Mutating an antibody Fv against a pentapeptide repeat protein

The target, a pentapeptide repeat-containing protein from Actinomycetes: MIDLPGATRKSFAGLDLRHATLDRRFFKLCDFRGADLRGASLRGVSFGGCDLREADLRDTDLSYATFGPVRTHDPSFGRTDVTGALWQGAVLRGVTAEDVVGWPHEAAM

The starting antibody Fv: VH: QVQLVQSGAEVKKPGSSVKVSCKASGGSFGDSAFIWVRQAPGQGLEWMGRIYPRNGNTNYAQKFQGRVTITADKSTTTAYMELSSLRSEDTAVYYCARGNLGSDHLAFEDWGQGTLVTVSS VL: DIQMTQSPSTLSASVGDRVTITCRASQSIDDNLAWYQQKPGKAPKLLIYKASNLQSGVPSRFSGSGSGTEFTLTISSLQPDDFATYYCQQAYSYPKTFGQGTKLEIK

Backbone model:
């Protein structure tokens, strides 16, 4: 079982994080591009300005997770981007998504 | 300047399988996304599936789920597509293509030359 | 799946013409659209990514525009080398579907 602390400006791109436990962790400006998170526990996790493009979030528990921006000096950064992410089977109860690029239509209210 | 070289044309009988290779050179194999796309004679492009070699993660179009397997071998920098239970409708040119992970998915800027697979009795 | 519909299916034009090909998505894809050119017997070639960004090495007579559900590819002054089939592809969600293609023919 993988258990990661929160991080700032760290790359997890392309990593195998299946079934990881990341509950209530804070990730700020982290890179999760193409990461495999299938079956991970992400309850109450915070993704602030994270790059989640192409991440596999299938069968995750994202209950009460927050996806949102952070303020940066570079106006081209600071938004969480989930374009191309896979969501089938994800639990999205109570999720907050603010100013997120690529938010999937099936996850929208 | 990534180059993708595919295996040669194949003639197959219905019910058999085909495995097409796509050898990559000139780029980082582990930072790539590889897709497989087919084109039946006189028809358009059809997306089949994708692999990230770094973690082995795949996604397949529902139409091919259960018949297609896409794999990658980092030691030979080669991606593979295997299609089973072949039918005459699977006669097509099969392309591999490569893009950089997370590059706004620039779509796929590097393409193999294509592999004709003919399925006939 | 997100359906991509191109129009027209076939376009006849003369060298020097301005031509426009459209692509419509069945739901919003923001700006996540690519355009490809394919000549007979050849693999597709990327022209435009993220709706409006010209791929390196592509002539400036090609341009793309649009967001949401409607997108266009424009060739400002058609050249002999531009007679080909053009495909759009959405990159918003899996499966990353293609349009059915637009064949551009010499008039």
């Amino acid at each position: 079982m993988i258990d990661l602390p929160g991080a700032t400006r760290k790359s997890f791109a392309g990593l195998d994080l299946r079934h990881a436990t990341l509950d209530r962790r804070f990730f700020k400006l982290c890179d999760f591009r193409g990461a495999d998170l299938r079956g991970a526990s992400l309850r109450g996790v915070s993704f602030g300005g994270c790059d989640l493009r192409e991440a596999d979030l299938r069968d995750t528990d994202l209950s009460y997770a927050t996806f949102g921006p952070v303020r940066t000096h570079d106006p081209s950064f600071g938004r969480t981007d989930v374009t191309g992410a896979l969501w089938q089977g994800a639990v999205l109860r109570g999720v907050t998504a603010e100013d997120v690029v690529g938010w999937p239509h099936e996850a929208a209210m | 300047q990534v180059q993708l070289v595919q295996s040669g044309a194949e003639v197959k009988k219905p019910g058999s399988s085909v495995k097409v290779s796509c050898k990559a050179s000139g780029g980082s194999f582990g930072d790539s996304a590889f897709i497989w796309v087919r084109q039946a004679p006189g028809q358009g492009l059809e997306w089949m599936g994708r692999i990230y070699p770094r973690n082995g993660n795949t996604n397949y179009a529902q139409k091919f789920q259960g018949r297609v397997t896409i794999t990658a071998d980092k030691s030979t920098t080669t991606a593979y597509m295997e299609l089973s239970s072949l039918r005459s409708e699977d006669t097509a040119v099969y392309y591999c293509a490569r893009g950089n992970l997370g590059s706004d998915h620039l779509a796929f800027e590097d393409w193999g030359q294509g592999t004709l697979v003919t399925v006939s009795s | 799946d997100i359906q991509m519909t191109q129009s027209p299916s076939t376009l006849s034009a003369s060298v020097g013409d301005r031509v426009t090909i459209t692509c419509r998505a069945s739901q919003s894809i923001d700006d996540n659209l690519a355009w490809y050119q394919q000549k007979p017997g050849k693999a597709p070639k990327l022209l435009i990514y993220k709706a409006s960004n010209l791929q390196s090495g592509v002539p400036s007579r090609f341009s793309g525009s649009g967001s949401g559900t409607e997108f266009t590819l424009t060739i400002s002054s058609l050249q002999p080398d531009d007679f080909a089939t053009y495909y759009c592809q959405q990159a918003y969600s899996y499966p990353k579907t293609f349009g059915q293609g637009t064949k551009l023919e010499i008039k």

Residues are numbered sequentially along each chain. All structures and binding outcomes here are computed, and none comes from an experiment.

The site lies on the target's loops. At the start, heavy CDR-H2 meets target A13, G14, G34, D36, E54, D56 and L86, while CDR-H3 touches target R33. Light CDR-L3 reaches target E54, G84, L86 and G102. Each variant is built on the current lead and compared with it.

What does heavy R54K, in CDR-H2, do?

Result: Predicted binding is improved, and this becomes the current lead. Like arginine, lysine hydrogen-bonds to the backbone of target A13 and rests against G14. Heavy L101 lets go of target R33, and heavy G102 takes over its backbone hydrogen bond. These contacts do not clearly explain the gain.

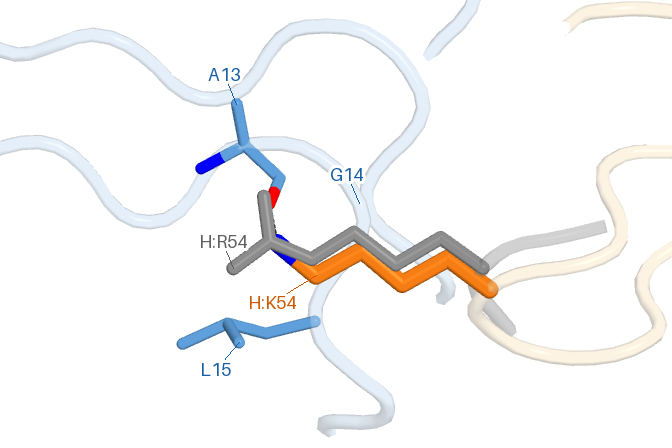
Heavy R54K beside target A13, G14 and L15, with the old side chain gray, the new one orange and the target blue. In every panel, a dashed line is a polar contact in that particular model; the text follows the consensus of the predictions, so the two can differ.

How does heavy Y52K/N55R/N57V fare?

Result: Predicted affinity falls steeply, and no reliable binding pose emerges. In the lead, heavy Y52 hydrogen-bonds to target E54, heavy N55 to the backbone of target G14 and G34, and heavy N57 to target D36 and D56. Changing all three probably dismantles this polar network, though none can be blamed alone.

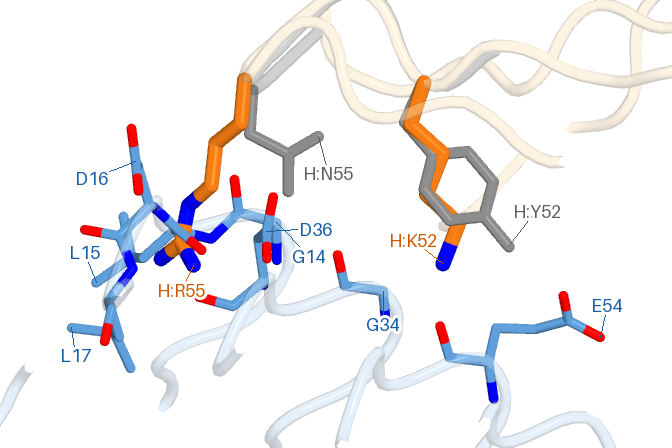
Heavy N55R and Y52K overlaid on the lead's pose, near target G14, G34, D36 and E54.

What about heavy N55F/S103L with light Y94F?

Result: The variant scores far below the lead and has no dependable pose. Phenylalanine can supply neither the amide hydrogen bonds of heavy N55 nor the hydroxyl that light Y94 offers target E54. Heavy S103 binds target R33 through its backbone, so that mutation seems less suspect.

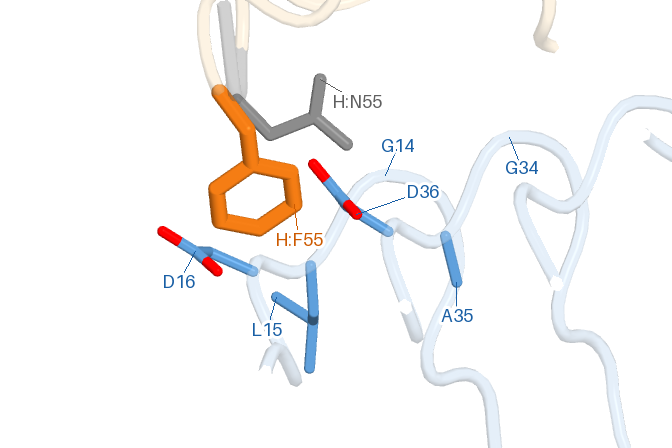
Heavy N55F overlaid on the lead's pose, near target G14, D16, G34 and D36.

What follows from heavy N59V/S103G?

Result: The calculation favors the pair, and both mutations join the lead. Heavy V59 sits against target L86 as asparagine did, and a nonpolar side chain plausibly suits that leucine better. Heavy G103 keeps the backbone hydrogen bond to target R33. Their separate contributions are unknown.

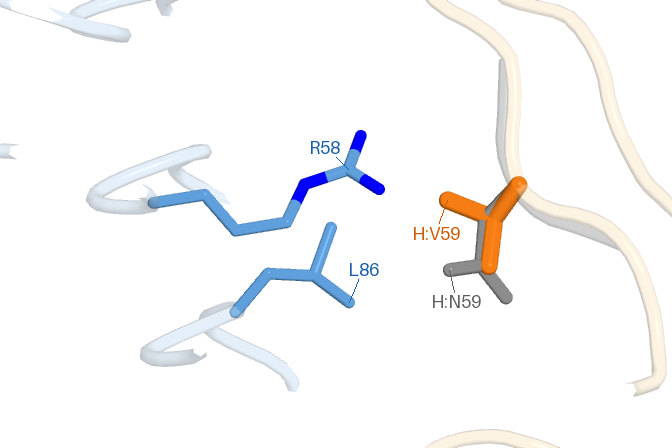
Heavy N59V beside target R58 and L86.

What happens with heavy N57D and light N32Y?

Result: Predicted binding is greatly reduced, leaving the pose uncertain. Heavy N57 hydrogen-bonds to target D36 and D56, and aspartate would put a negative charge against both. Repulsion is a likely cause, although tyrosine also adds bulk where light N32 only grazes target T83.

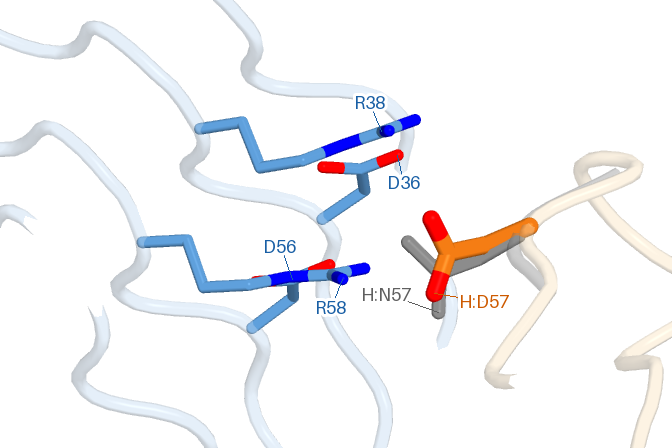
Heavy N57D overlaid on the lead's pose, near target D36, R38, D56 and R58.

How does heavy K54R with light A91E/Y92L compare?

Result: It scores below the lead. The restored arginine makes the same contacts as lysine. Light A91 just brushes target E54 and T83, and glutamate finds no lasting partner. Light L92 keeps the backbone pairing with target G84 and leans on T83, but loses tyrosine's contact with target G102 and its hydrogen bond to the W103 backbone. Any of the three may contribute.

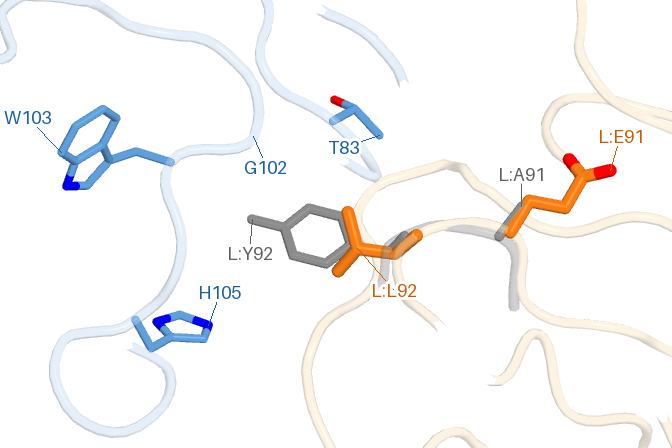
Light Y92L and A91E near target T83, G102, W103 and H105.

What is the effect of heavy N55Q/L101G with light Y92H?

Result: The calculation strongly disfavors it and cannot place it with confidence. Glutamine retains the amide of heavy N55 but may be too long for the space by target G14 and G34. Glycine removes the heavy L101 side chain from target G34, and histidine may fall short of the target W103 backbone that light Y92 reaches.

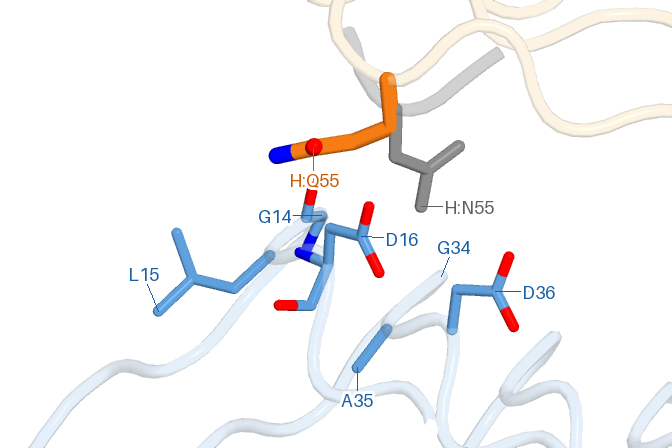
Heavy N55Q overlaid on the lead's pose, near target G14, D16, G34 and D36.

What does heavy L106V, in CDR-H3, change?

Result: Predicted binding is essentially unchanged, so the lead stays. The shorter valine gives up leucine's contact with target E54. Heavy L101 shifts from target G34 to G14, heavy G103 loses its bond to target R33, and heavy D104 gains a salt bridge with target R53. These changes may offset one another.

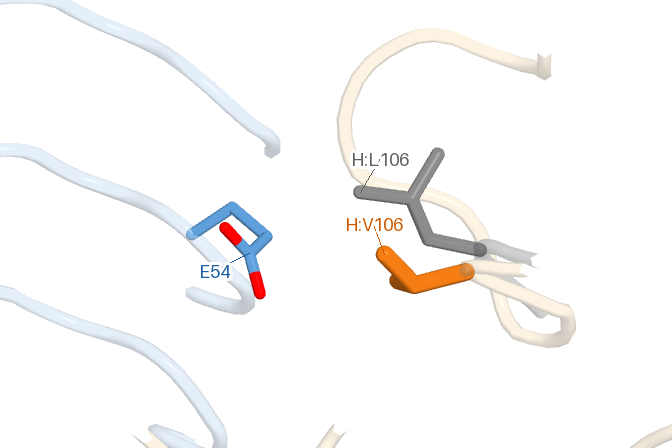
Heavy L106V beside target E54.

What comes of heavy N57Y/T58I with light Y92W?

Result: Predicted affinity drops sharply, with no trustworthy pose. Heavy T58 binds target R58 through its backbone, which isoleucine could also do. Larger rings replacing heavy N57, at target D36 and D56, and light Y92, at target G102 and W103, are likelier causes.

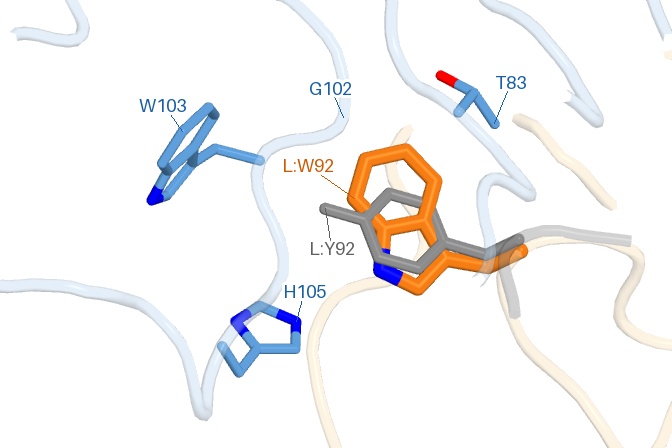
Light Y92W overlaid on the lead's pose, near target T83, G102, W103 and H105.

How does heavy Y52F with light D30N/K96R perform?

Result: Predicted affinity rises, and all three mutations are carried forward. Heavy F52 still lies against target G34 and E54, though without the hydroxyl's hydrogen bond, and heavy L101 leaves target G34. Light R96 preserves the salt bridge to target E54, perhaps with better geometry. Light N30, like the aspartate, only skims target V101 and G102. No single mutation can take the credit.

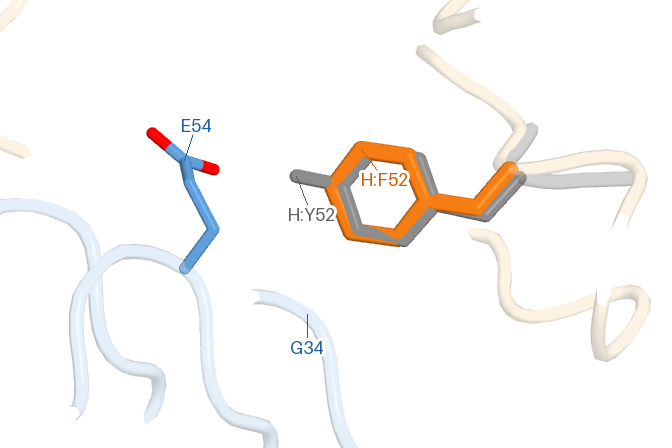
Heavy Y52F beside target G34 and E54.

What about heavy F52Y/V59N with light Y92G?

Result: This is expected to hurt binding badly, and no firm pose is found. Both heavy mutations restore residues that earlier designs accommodated, so suspicion falls on light G92. It removes the ring lying on target G102 and H105 and may loosen the backbone paired with target G84.

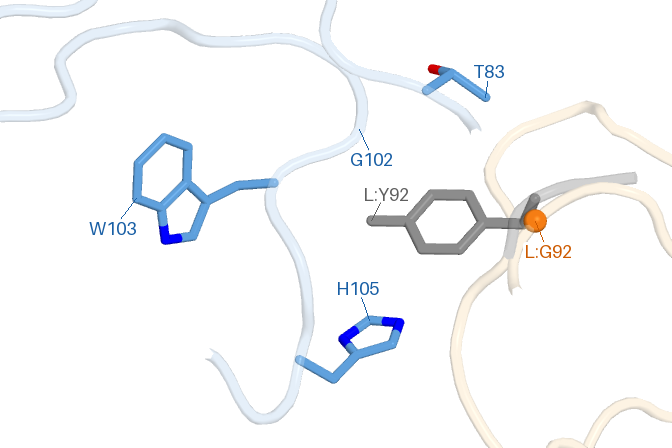
Light Y92G overlaid on the lead's pose, near target T83, G102, W103 and H105.

What does heavy N55Y with light N32G/Y92L do?

Result: It scores far below the lead, without a convincing pose. Light L92 allowed a pose earlier, and light N32 has only marginal contact with target T83. That points tentatively to heavy Y55, a bulky ring where a small amide bonded to the backbone of target G14 and G34.

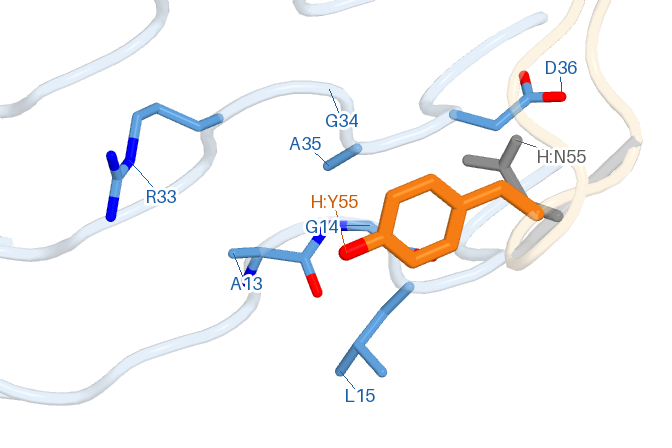
Heavy N55Y overlaid on the lead's pose, near target G14, R33, G34 and D36.

How does heavy F52I/L101I/G103R turn out?

Result: Predicted affinity holds about level, and the lead is retained. Heavy I52 keeps contact with target G34 but loses E54. Heavy I101 trades contact with target E54 for a backbone hydrogen bond to R33. The backbone of heavy R103 binds target R53 as well as R33, perhaps compensating for the lost packing.

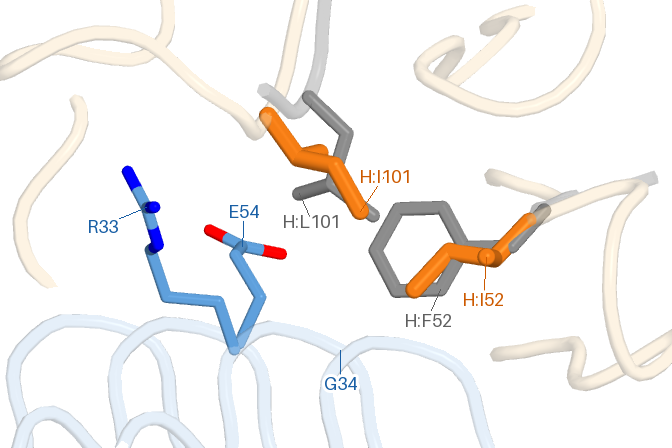
Heavy L101I and F52I near target R33, G34 and E54.

What is the effect of light Y94T, in CDR-L3?

Result: Predicted binding is reduced. Tyrosine hydrogen-bonds to target E54 and lies across E54, G84 and L86, whereas threonine touches only L86. A hydroxyl apparently helps here only with enough reach, and the ring's surface probably matters too.

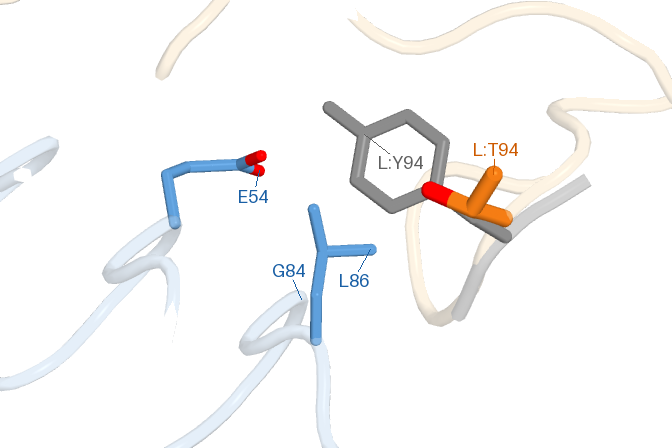
Light Y94T near target E54, G84 and L86.

What happens with heavy L101V and light Q27R?

Result: The variant scores about even with the lead and is not kept. Heavy V101 loses leucine's contact with target E54 and merely brushes R33 and G34. Light R27 rests on target H105 as glutamine did. Both positions appear tolerant.

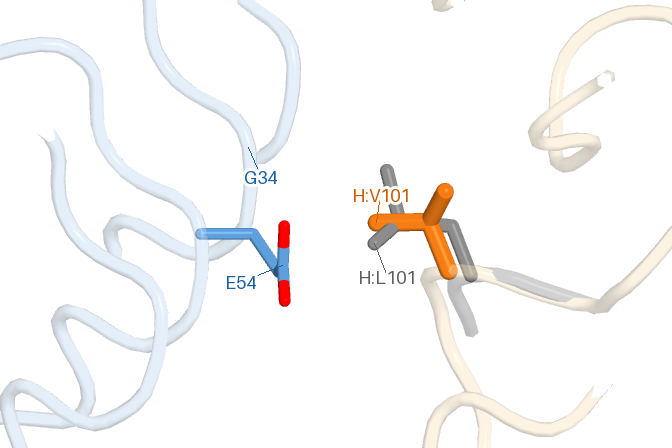
Heavy L101V near target G34 and E54.

The best design overall carries heavy Y52F/R54K/N59V/S103G and light D30N/K96R. It has a confidently modelled interface, and its predicted binding is far better than the start's.

Its sequence: VH: QVQLVQSGAEVKKPGSSVKVSCKASGGSFGDSAFIWVRQAPGQGLEWMGRIFPKNGNTVYAQKFQGRVTITADKSTTTAYMELSSLRSEDTAVYYCARGNLGGDHLAFEDWGQGTLVTVSS VL: DIQMTQSPSTLSASVGDRVTITCRASQSINDNLAWYQQKPGKAPKLLIYKASNLQSGVPSRFSGSGSGTEFTLTISSLQPDDFATYYCQQAYSYPRTFGQGTKLEIK

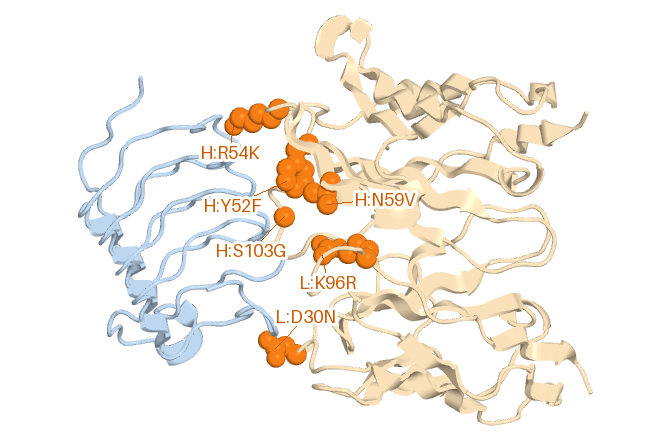
The final complex, with the target pale blue, the binder pale orange and side chains that differ from the start as orange spheres.

The predictions favor small amides at heavy 55, facing the backbone of target G14 and G34, and heavy 57, facing target D36 and D56. They favor lysine at heavy 54 and are compatible with nonpolar side chains at heavy 52 and 59. Target E54 is best served by a positive charge at light 96 and tyrosine at light 94, while another tyrosine at light 92 reaches target G102, W103 and H105. CDR-H3 binds target R33 and R53 through its backbone and accepts more side-chain variety.

The calculations argue against shortening light Y94, replacing light Y92, enlarging heavy N55 or putting an acid at heavy 57. Only the first was tested alone, so the other warnings are inferences from combined mutations.